# Fitting a nanobody to the helical end of a YdeI/OmpD-associated protein

How do you grip a surface where greasy helical side chains sit beside charged arginines and the end of a chain? That is the problem posed by our target, an actinomycete protein annotated as bacteriocin-protection, YdeI or OmpD-associated. Every structure and binding outcome here is computed, not measured.

The target: MNEITARNAAEWEAWLAAHHDTTKEVWIRTAKKHSGIESIRPDEATEVALCFGWIDSHRRRVDETWFLQRYSPRRKGSHWSAANLTLAAQLIAAGRMRPAGLAEFTRAR

The starting nanobody: QLQLVESGGGLVQAGGSMRLSCAASRNTVGYIVGWHRQAPGKQRELVAKILLESPYYADSVKGRFTISRDNTKNTVYLQMNSLKVEDTAVYYCAALDVLTGEEYWGQGTQVTVSS

Structure prediction before any mutation:
Amino acid sequence: MNEITARNAAEWEAWLAAHHDTTKEVWIRTAKKHSGIESIRPDEATEVALCFGWIDSHRRRVDETWFLQRYSPRRKGSHWSAANLTLAAQLIAAGRMRPAGLAEFTRAR
Amino acid sequence: QLQLVESGGGLVQAGGSMRLSCAASRNTVGYIVGWHRQAPGKQRELVAKILLESPYYADSVKGRFTISRDNTKNTVYLQMNSLKVEDTAVYYCAALDVLTGEEYWGQGTQVTVSS
């Protein structure tokens, strides 16, 4: 299982910039909010993933402190949820979409 | 209210080139702008669309057509090369507001490719 940690959006973005076009999936080991451990929040991680044409999926409990959140490239032809279309449109308006994410959104809309 | 005006259509011989223009009444940065075409007796079909710098093409036109955008003129272009008789159609410019989902359409321009 390919597993990483990310303390914040910048670390996750750096990982995606280096691996988004060559890696098939990754699990982010994420600390629960009340642990006090610096860890990227799931909503931030999903936003950054969408900028690269990646999507969240399965989540797996580890213990009372940690869980794993899966991210993978969006499959060609996959359906976009209304929530993800809205989020993507907001990221485009904010100038945050990367070329890979923009291409997937343009294809789907 | 966004208005779209197509121009550049006409008669061209097979193998020739033509450029269509879609002039928008205002900035289209937040819109997917694209070209659809309808040949006699056929359903309207997507030809190409563009959002910011990211184009998308129907398989039937890949490598022959290029869509581009000039934001200083609020205009989207379709460069059509290596034209075939089957490219004959009325070409429509359309814009989709990515935030609201509202669609806007031009009135169309005729492209006729003769052999």
């Amino acid at each position: 299982m390919n597993e990483i940690t990310a303390r914040n959006a910048a670390e996750w973005e750096a990982w995606l910039a280096a691996h988004h076009d060559t890696t098939k999936e990754v699990w982010i080991r994420t600390a629960k909010k009340h642990s006090g451990i610096e860890s990227i929040r799931p909503d931030e991680a999903t936003e950054v993933a969408l900028c690269f044409g990646w999507i969240d999926s399965h989540r797996r409990r580890v213990d009372e402190t940690w869980f794993l959140q899966r991210y993978s490239p969006r499959r060609k032809g996959s359906h976009w949820s209304a929530a993800n279309l809205t989020l993507a449109a907001q990221l485009i308006a904010a100038g945050r979409m990367r070329p890979a994410g923009l291409a997937e959104f343009t294809r789907a809309r | 209210q966004l208005q779209l005006v197509e121009s550049g259509g006409g008669l061209v011989q097979a193998g020739g080139s033509m450029r269509l223009s879609c002039a928008a009444s205002r900035n289209t940065v937040g819109y997917i702008v694209g070209w659809h075409r309808q040949a006699p007796g056929k359903q309207r079909e997507l030809v190409a669309k563009i959002l910011l710098e990211s184009p998308y093409y129907a398989d039937s036109v890949k490598g022959r057509f290029t869509i581009s955008r000039d934001n200083t003129k609020n205009t989207v272009y379709l460069q059509m090369n290596s034209l075939k008789v089957e490219d004959t159609a009325v070409y429509y410019c359309a814009a989709l507001d990515v935030l609201t989902g509202e669609e806007y359409w031009g009135q169309g321009t005729q492209v006729t490719v003769s052999s």

Numbering runs sequentially along each chain, without an antibody scheme. Each mutant is made from the best design so far, the template, and compared with it.

## 1. p.Pro55Thr

We begin in the binder's CDR2 loop, where Pro55 has no steady hold on the target. Predicted affinity after p.Pro55Thr improves, and we keep the substitution. Threonine makes no steady contact either, but nearby Glu53 now meets target Leu102, perhaps because the loop settles differently.

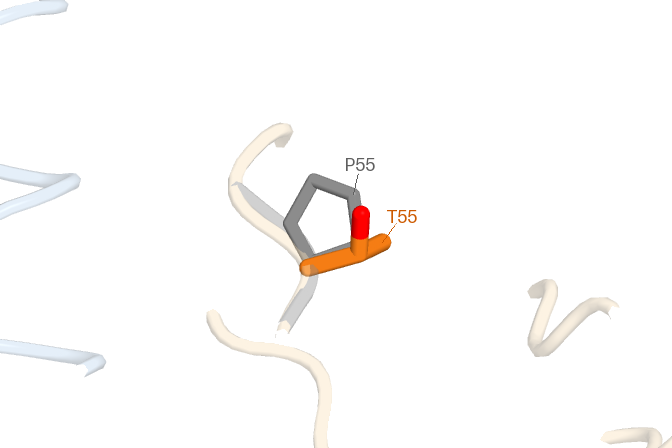
The p.Pro55Thr site, old side chain gray and new orange; target residues, blue in other close-ups, are too distant to draw. In every panel, a dashed line is a polar contact in that particular model; the text follows the consensus of the predictions, so the two can differ.

## 2. p.Leu51Met/p.Glu53Met/p.Leu96Trp

Binder Leu51 lies against target Leu102, Phe105 and Thr106, Glu53 against target Leu102, and CDR3's Leu96 against target Arg109. The computed verdict on replacing all three is strongly destabilizing for binding, so the template stands. No reliable pose emerges, and we cannot single out a culprit.

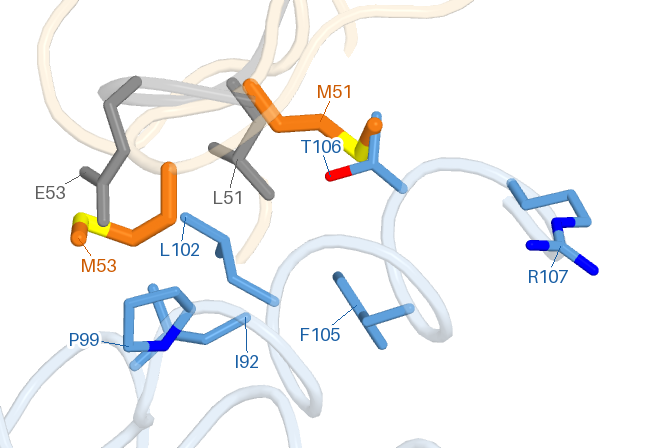
Substitutions p.Leu51Met/p.Glu53Met, laid onto the template's pose, near target Leu102, Phe105 and Thr106.

## 3. p.Val98Ile

In CDR3, Val98 touches target Phe105. Bearing p.Val98Ile, the binder is predicted to bind more strongly, and this becomes the template. Isoleucine keeps that contact and reaches target Ala89 and Ile92. Its extra carbon probably fills nonpolar space between the helices.

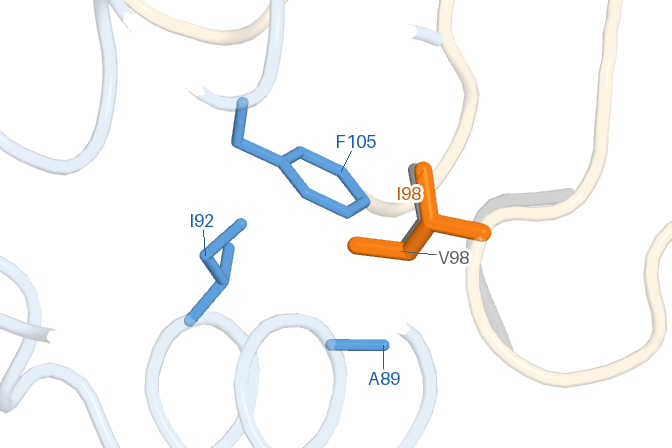
Substitution p.Val98Ile with target Ala89, Ile92 and Phe105.

## 4. p.Leu96Ile/p.Ile98Leu/p.Leu99Arg

Staying in CDR3, Leu96 meets target Arg109; Ile98 meets target Ala89, Ile92 and Phe105; and Leu99 meets target Ala89 and Gln90. In the predictions, this triple substitution appears to compromise binding severely, and we drop it. Binder Ile96 only grazes Arg109, Leu98 loses Ala89, and Arg99 finds no lasting partner. Altered branching and a new charge could each loosen the fit.

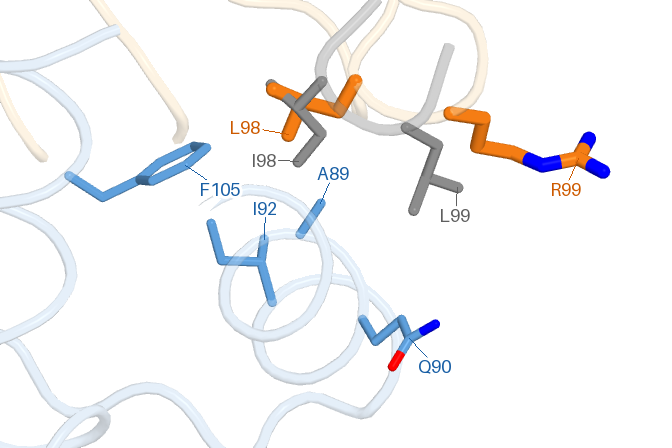
Substitutions p.Ile98Leu/p.Leu99Arg with target Ala89, Gln90, Ile92 and Phe105.

## 5. p.Lys49Met

Lys49 of CDR2 hydrogen-bonds to the backbone of target Thr106, Arg107 and Arg109, and leans on the first two. Predicted affinity after p.Lys49Met is sharply reduced, with no trustworthy pose, so lysine stays. Its ammonium group probably caps the carbonyls at the helix end, which methionine cannot do.

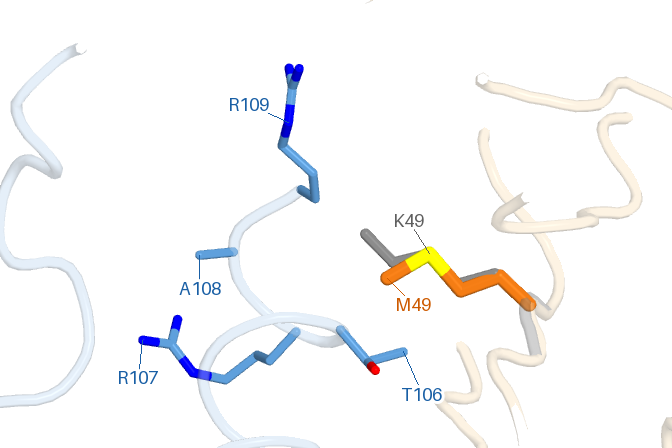
Substitution p.Lys49Met, laid onto the template's pose, with target Thr106 through Arg109.

## 6. p.Leu51Phe/p.Leu96Asp/p.Leu99Trp

Now three binder leucines change: Leu51, on target Leu102, Phe105 and Thr106; Leu96, on target Arg109; and Leu99, on target Ala89 and Gln90. The modelled verdict is strongly destabilizing, and none is carried forward.

Yet consider the gains. Binder Phe51 adds target Ile92, Trp99 touches target Ala89 and Ala93, and target Arg109 gets a salt bridge from Asp96 and backbone hydrogen bonds with binder Asp97 and Ile98. However, Ile98 loses target Ala89 and Ile92. Disturbed packing may outweigh the new bonds, though the contacts alone cannot settle this.

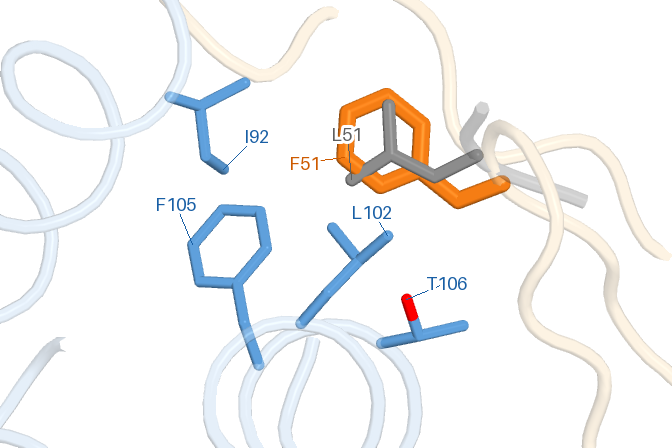
Substitution p.Leu51Phe with target Ile92, Leu102, Phe105 and Thr106.

## 7. p.Ile98Met/p.Leu99Ser/p.Gly101Val

CDR3's Ile98 and Leu99 together cover target Ala89, Gln90, Ile92 and Phe105, while its Gly101 just brushes target Arg109. Bearing these substitutions, the binder is expected to bind far less strongly, so the template holds. The pose is too uncertain to read, but lost hydrophobic fit is one possibility.

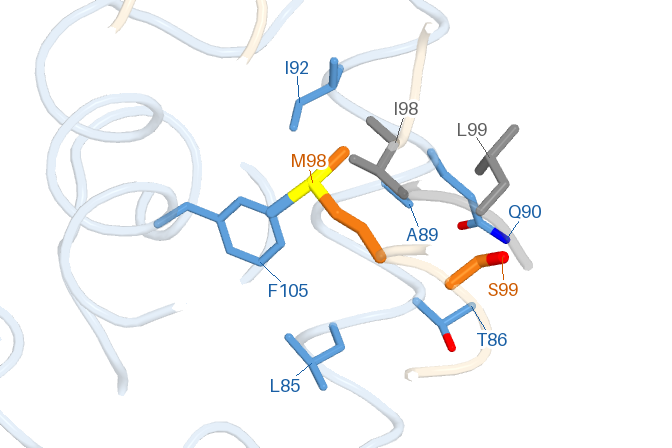
Substitutions p.Ile98Met/p.Leu99Ser near target Ala89, Gln90, Ile92 and Phe105.

## 8. p.Ser54Ala

Back in CDR2, Ser54 rests on target Leu102 and Thr106, hydrogen-bonding to the latter. By computation, p.Ser54Ala appears neutral, and the template is unchanged. Alanine still touches both residues, although binder Lys49 stops packing against Thr106. The hydroxyl seems dispensable, perhaps because its bond merely replaces one to water.

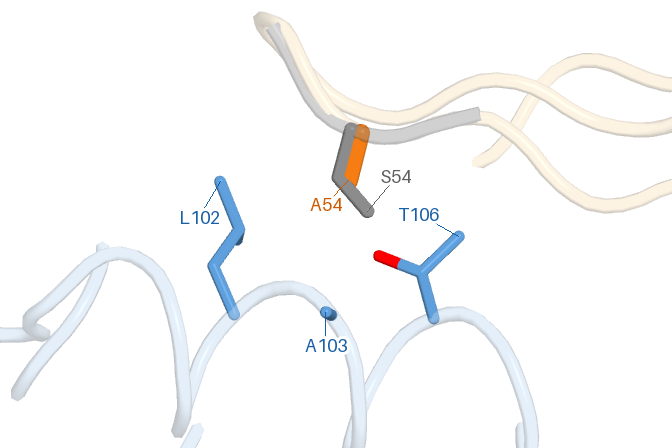
Substitution p.Ser54Ala with target Leu102, Ala103 and Thr106.

## 9. p.Leu51Ile

Here binder Leu51, spanning target Leu102, Phe105 and Thr106, changes on its own. Predicted affinity after p.Leu51Ile is reduced, and we keep leucine. Isoleucine retains only Thr106, suggesting that branching nearer the backbone spoils the fit despite similar hydrophobicity.

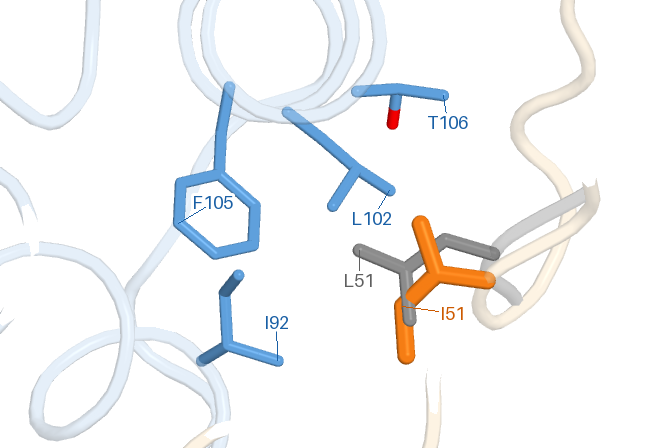
Substitution p.Leu51Ile with target Ile92, Leu102, Phe105 and Thr106.

## 10. p.Gly101Asn

Gly101 in CDR3 hardly reaches target Arg109. The computed verdict on p.Gly101Asn is stabilizing for binding, giving us a new template. Asparagine hydrogen-bonds to that arginine, plausibly securing the target's last residue where glycine has no side chain to offer.

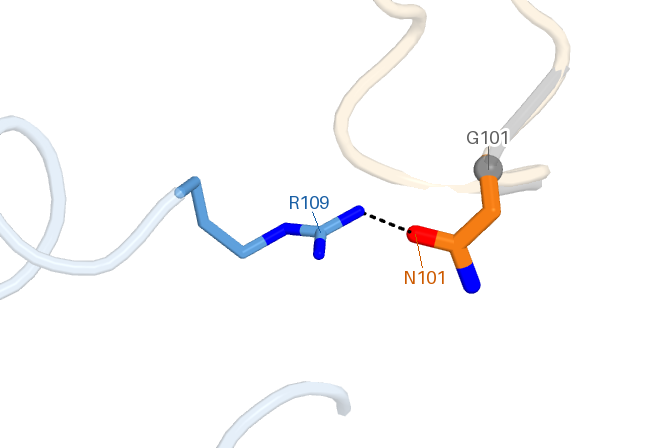
Substitution p.Gly101Asn with target Arg109.

## 11. p.Leu52Phe

CDR2's Leu52 sits against target Leu102. Bearing p.Leu52Phe, the binder is predicted to bind less strongly, so we set this mutant aside. The ring keeps Leu102 and adds target Ile92, but binder Glu53 loses its contact with Leu102. The added bulk may displace the loop.

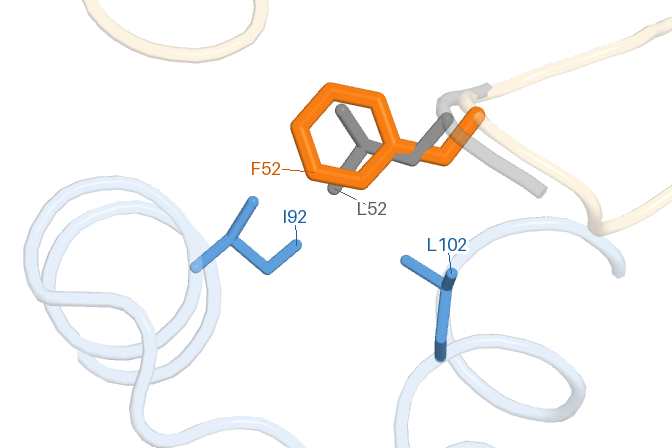
Substitution p.Leu52Phe with target Ile92 and Leu102.

## 12. p.Ser54Asn

In this template, binder Ser54 touches target Leu102 and hydrogen-bonds to target Thr106. In the modelling, p.Ser54Asn appears to compromise binding, and it is not kept. Asparagine touches target Leu102 and Ala103 but leaves Thr106. Since alanine gives up the hydrogen bond without apparent cost, the likelier problem is accommodating a larger polar group.

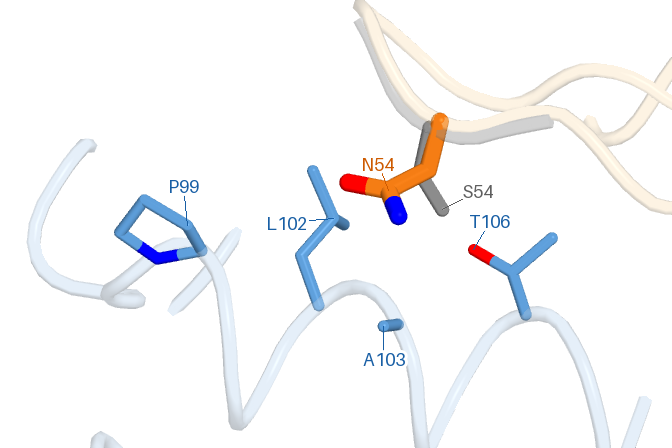
Substitution p.Ser54Asn with target Pro99, Leu102, Ala103 and Thr106.

## 13. p.Leu52Gly

We return to binder Leu52 and its partner, target Leu102. Predicted affinity after p.Leu52Gly is reduced, so leucine remains. Glycine scarcely meets Leu102, binder Glu53 loses it, and binder Lys49 no longer packs against target Arg107. With both larger and smaller residues faring worse, leucine may be the size that positions this loop.

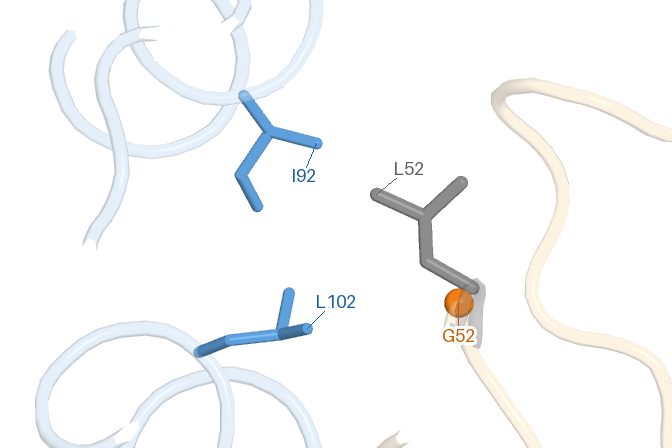
Substitution p.Leu52Gly with target Ile92 and Leu102.

## 14. p.Gly30Leu/p.Ser54Ala/p.Tyr56Asp

Gly30 in CDR1 has no stable contact. In CDR2, Ser54 engages target Leu102 and Thr106, and Tyr56 lies against target Arg107. The computed verdict is stabilizing, and all three substitutions enter the template.

Leu30 reaches target Ala93, and binder Leu99 trades target Gln90 for that same alanine. Ala54 rests on Leu102 and Thr106, while Asp56 keeps the Arg107 contact. Broader nonpolar coverage and charge complementarity may both help, although no salt bridge appears. The alanine alone is neutral in an earlier template, but we cannot apportion credit here.

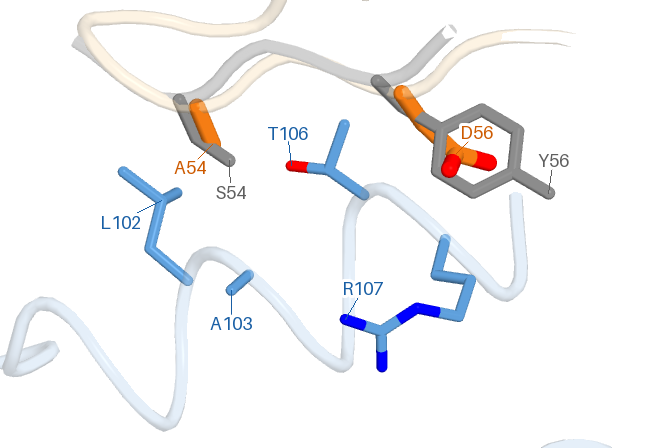
Substitutions p.Ser54Ala/p.Tyr56Asp with target Leu102, Ala103, Thr106 and Arg107.

## 15. p.Glu102Ala

The binder's Glu102, in CDR3, has no regular partner on the target. Bearing p.Glu102Ala, the binder has about the same predicted strength, and the template stands. Alanine makes no steady contact either, as befits a position outside the interface.

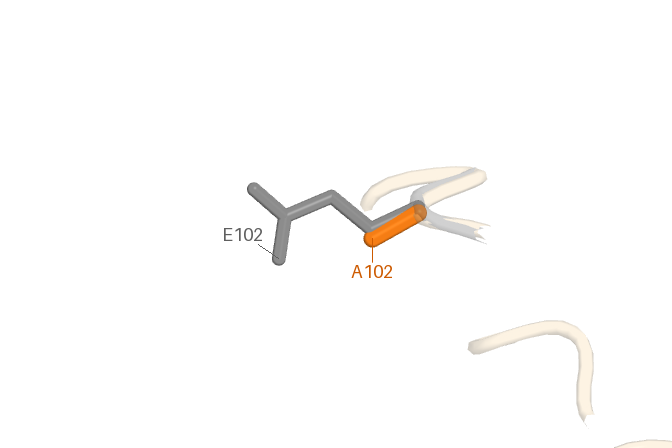
Substitution p.Glu102Ala, with no target residue near enough to draw.

## 16. p.Thr28Ile

Thr28 in CDR1 also lacks a persistent contact. By prediction, p.Thr28Ile appears neutral, and it is not adopted. Isoleucine finds no partner, so its added hydrophobic surface presumably goes unused.

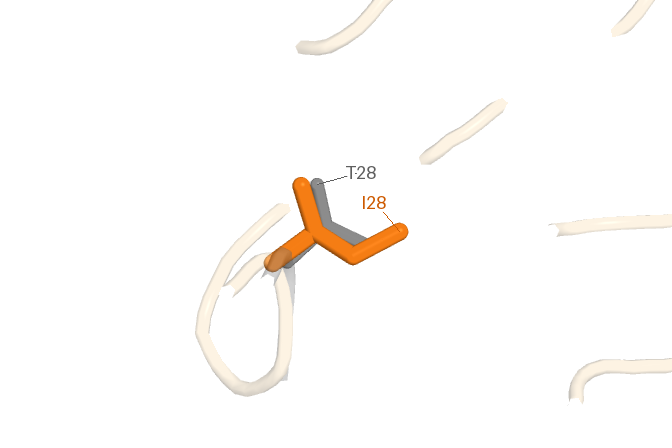
Substitution p.Thr28Ile, too far from the target for any of its residues to be drawn.

## What this target asks of a binder

The best design is mutant 14, carrying p.Gly30Leu/p.Ser54Ala/p.Pro55Thr/p.Tyr56Asp/p.Val98Ile/p.Gly101Asn. Its predicted binding is far better than the starting nanobody's, and its interface is modelled with confidence.

Its sequence: QLQLVESGGGLVQAGGSMRLSCAASRNTVLYIVGWHRQAPGKQRELVAKILLEATDYADSVKGRFTISRDNTKNTVYLQMNSLKVEDTAVYYCAALDILTNEEYWGQGTQVTVSS

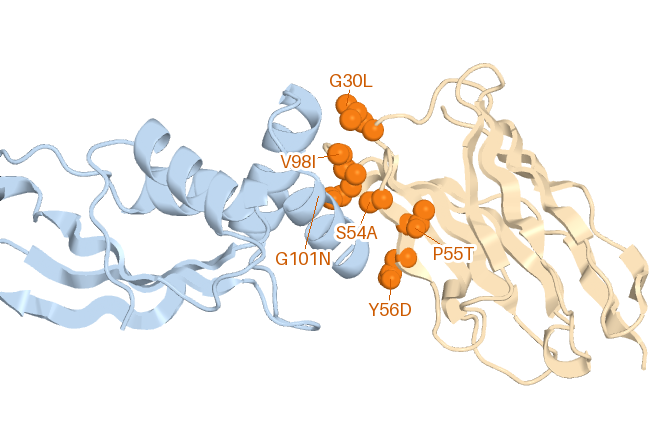
The final complex, target pale blue and binder pale orange, with side chains that differ from the start as orange spheres.

The predictions favor closely fitted aliphatic side chains over the helices. Binder Leu51 covers target Leu102, Phase105 and Thr106, with Leu52 alongside and a small residue at 54. Binder Ile98 bridges target Ala89, Ile92 and Phe105, while Leu30 and Leu99 meet at target Ala93. Threonine is favored over proline at binder position 55, apparently indirectly.

At the target's chain end, they favor polar partners: binder Lys49 for the backbone and Asn101 for target Arg109. Binder Ile32 and Leu96 pack against that arginine, and Asp56 against target Arg107.

They disfavor methionine at binder position 49, isoleucine at 51, a ring or glycine at 52, asparagine at 54, and the combined replacements tried across CDR3. On this surface, a new contact seems worth little if it disturbs the packing already there.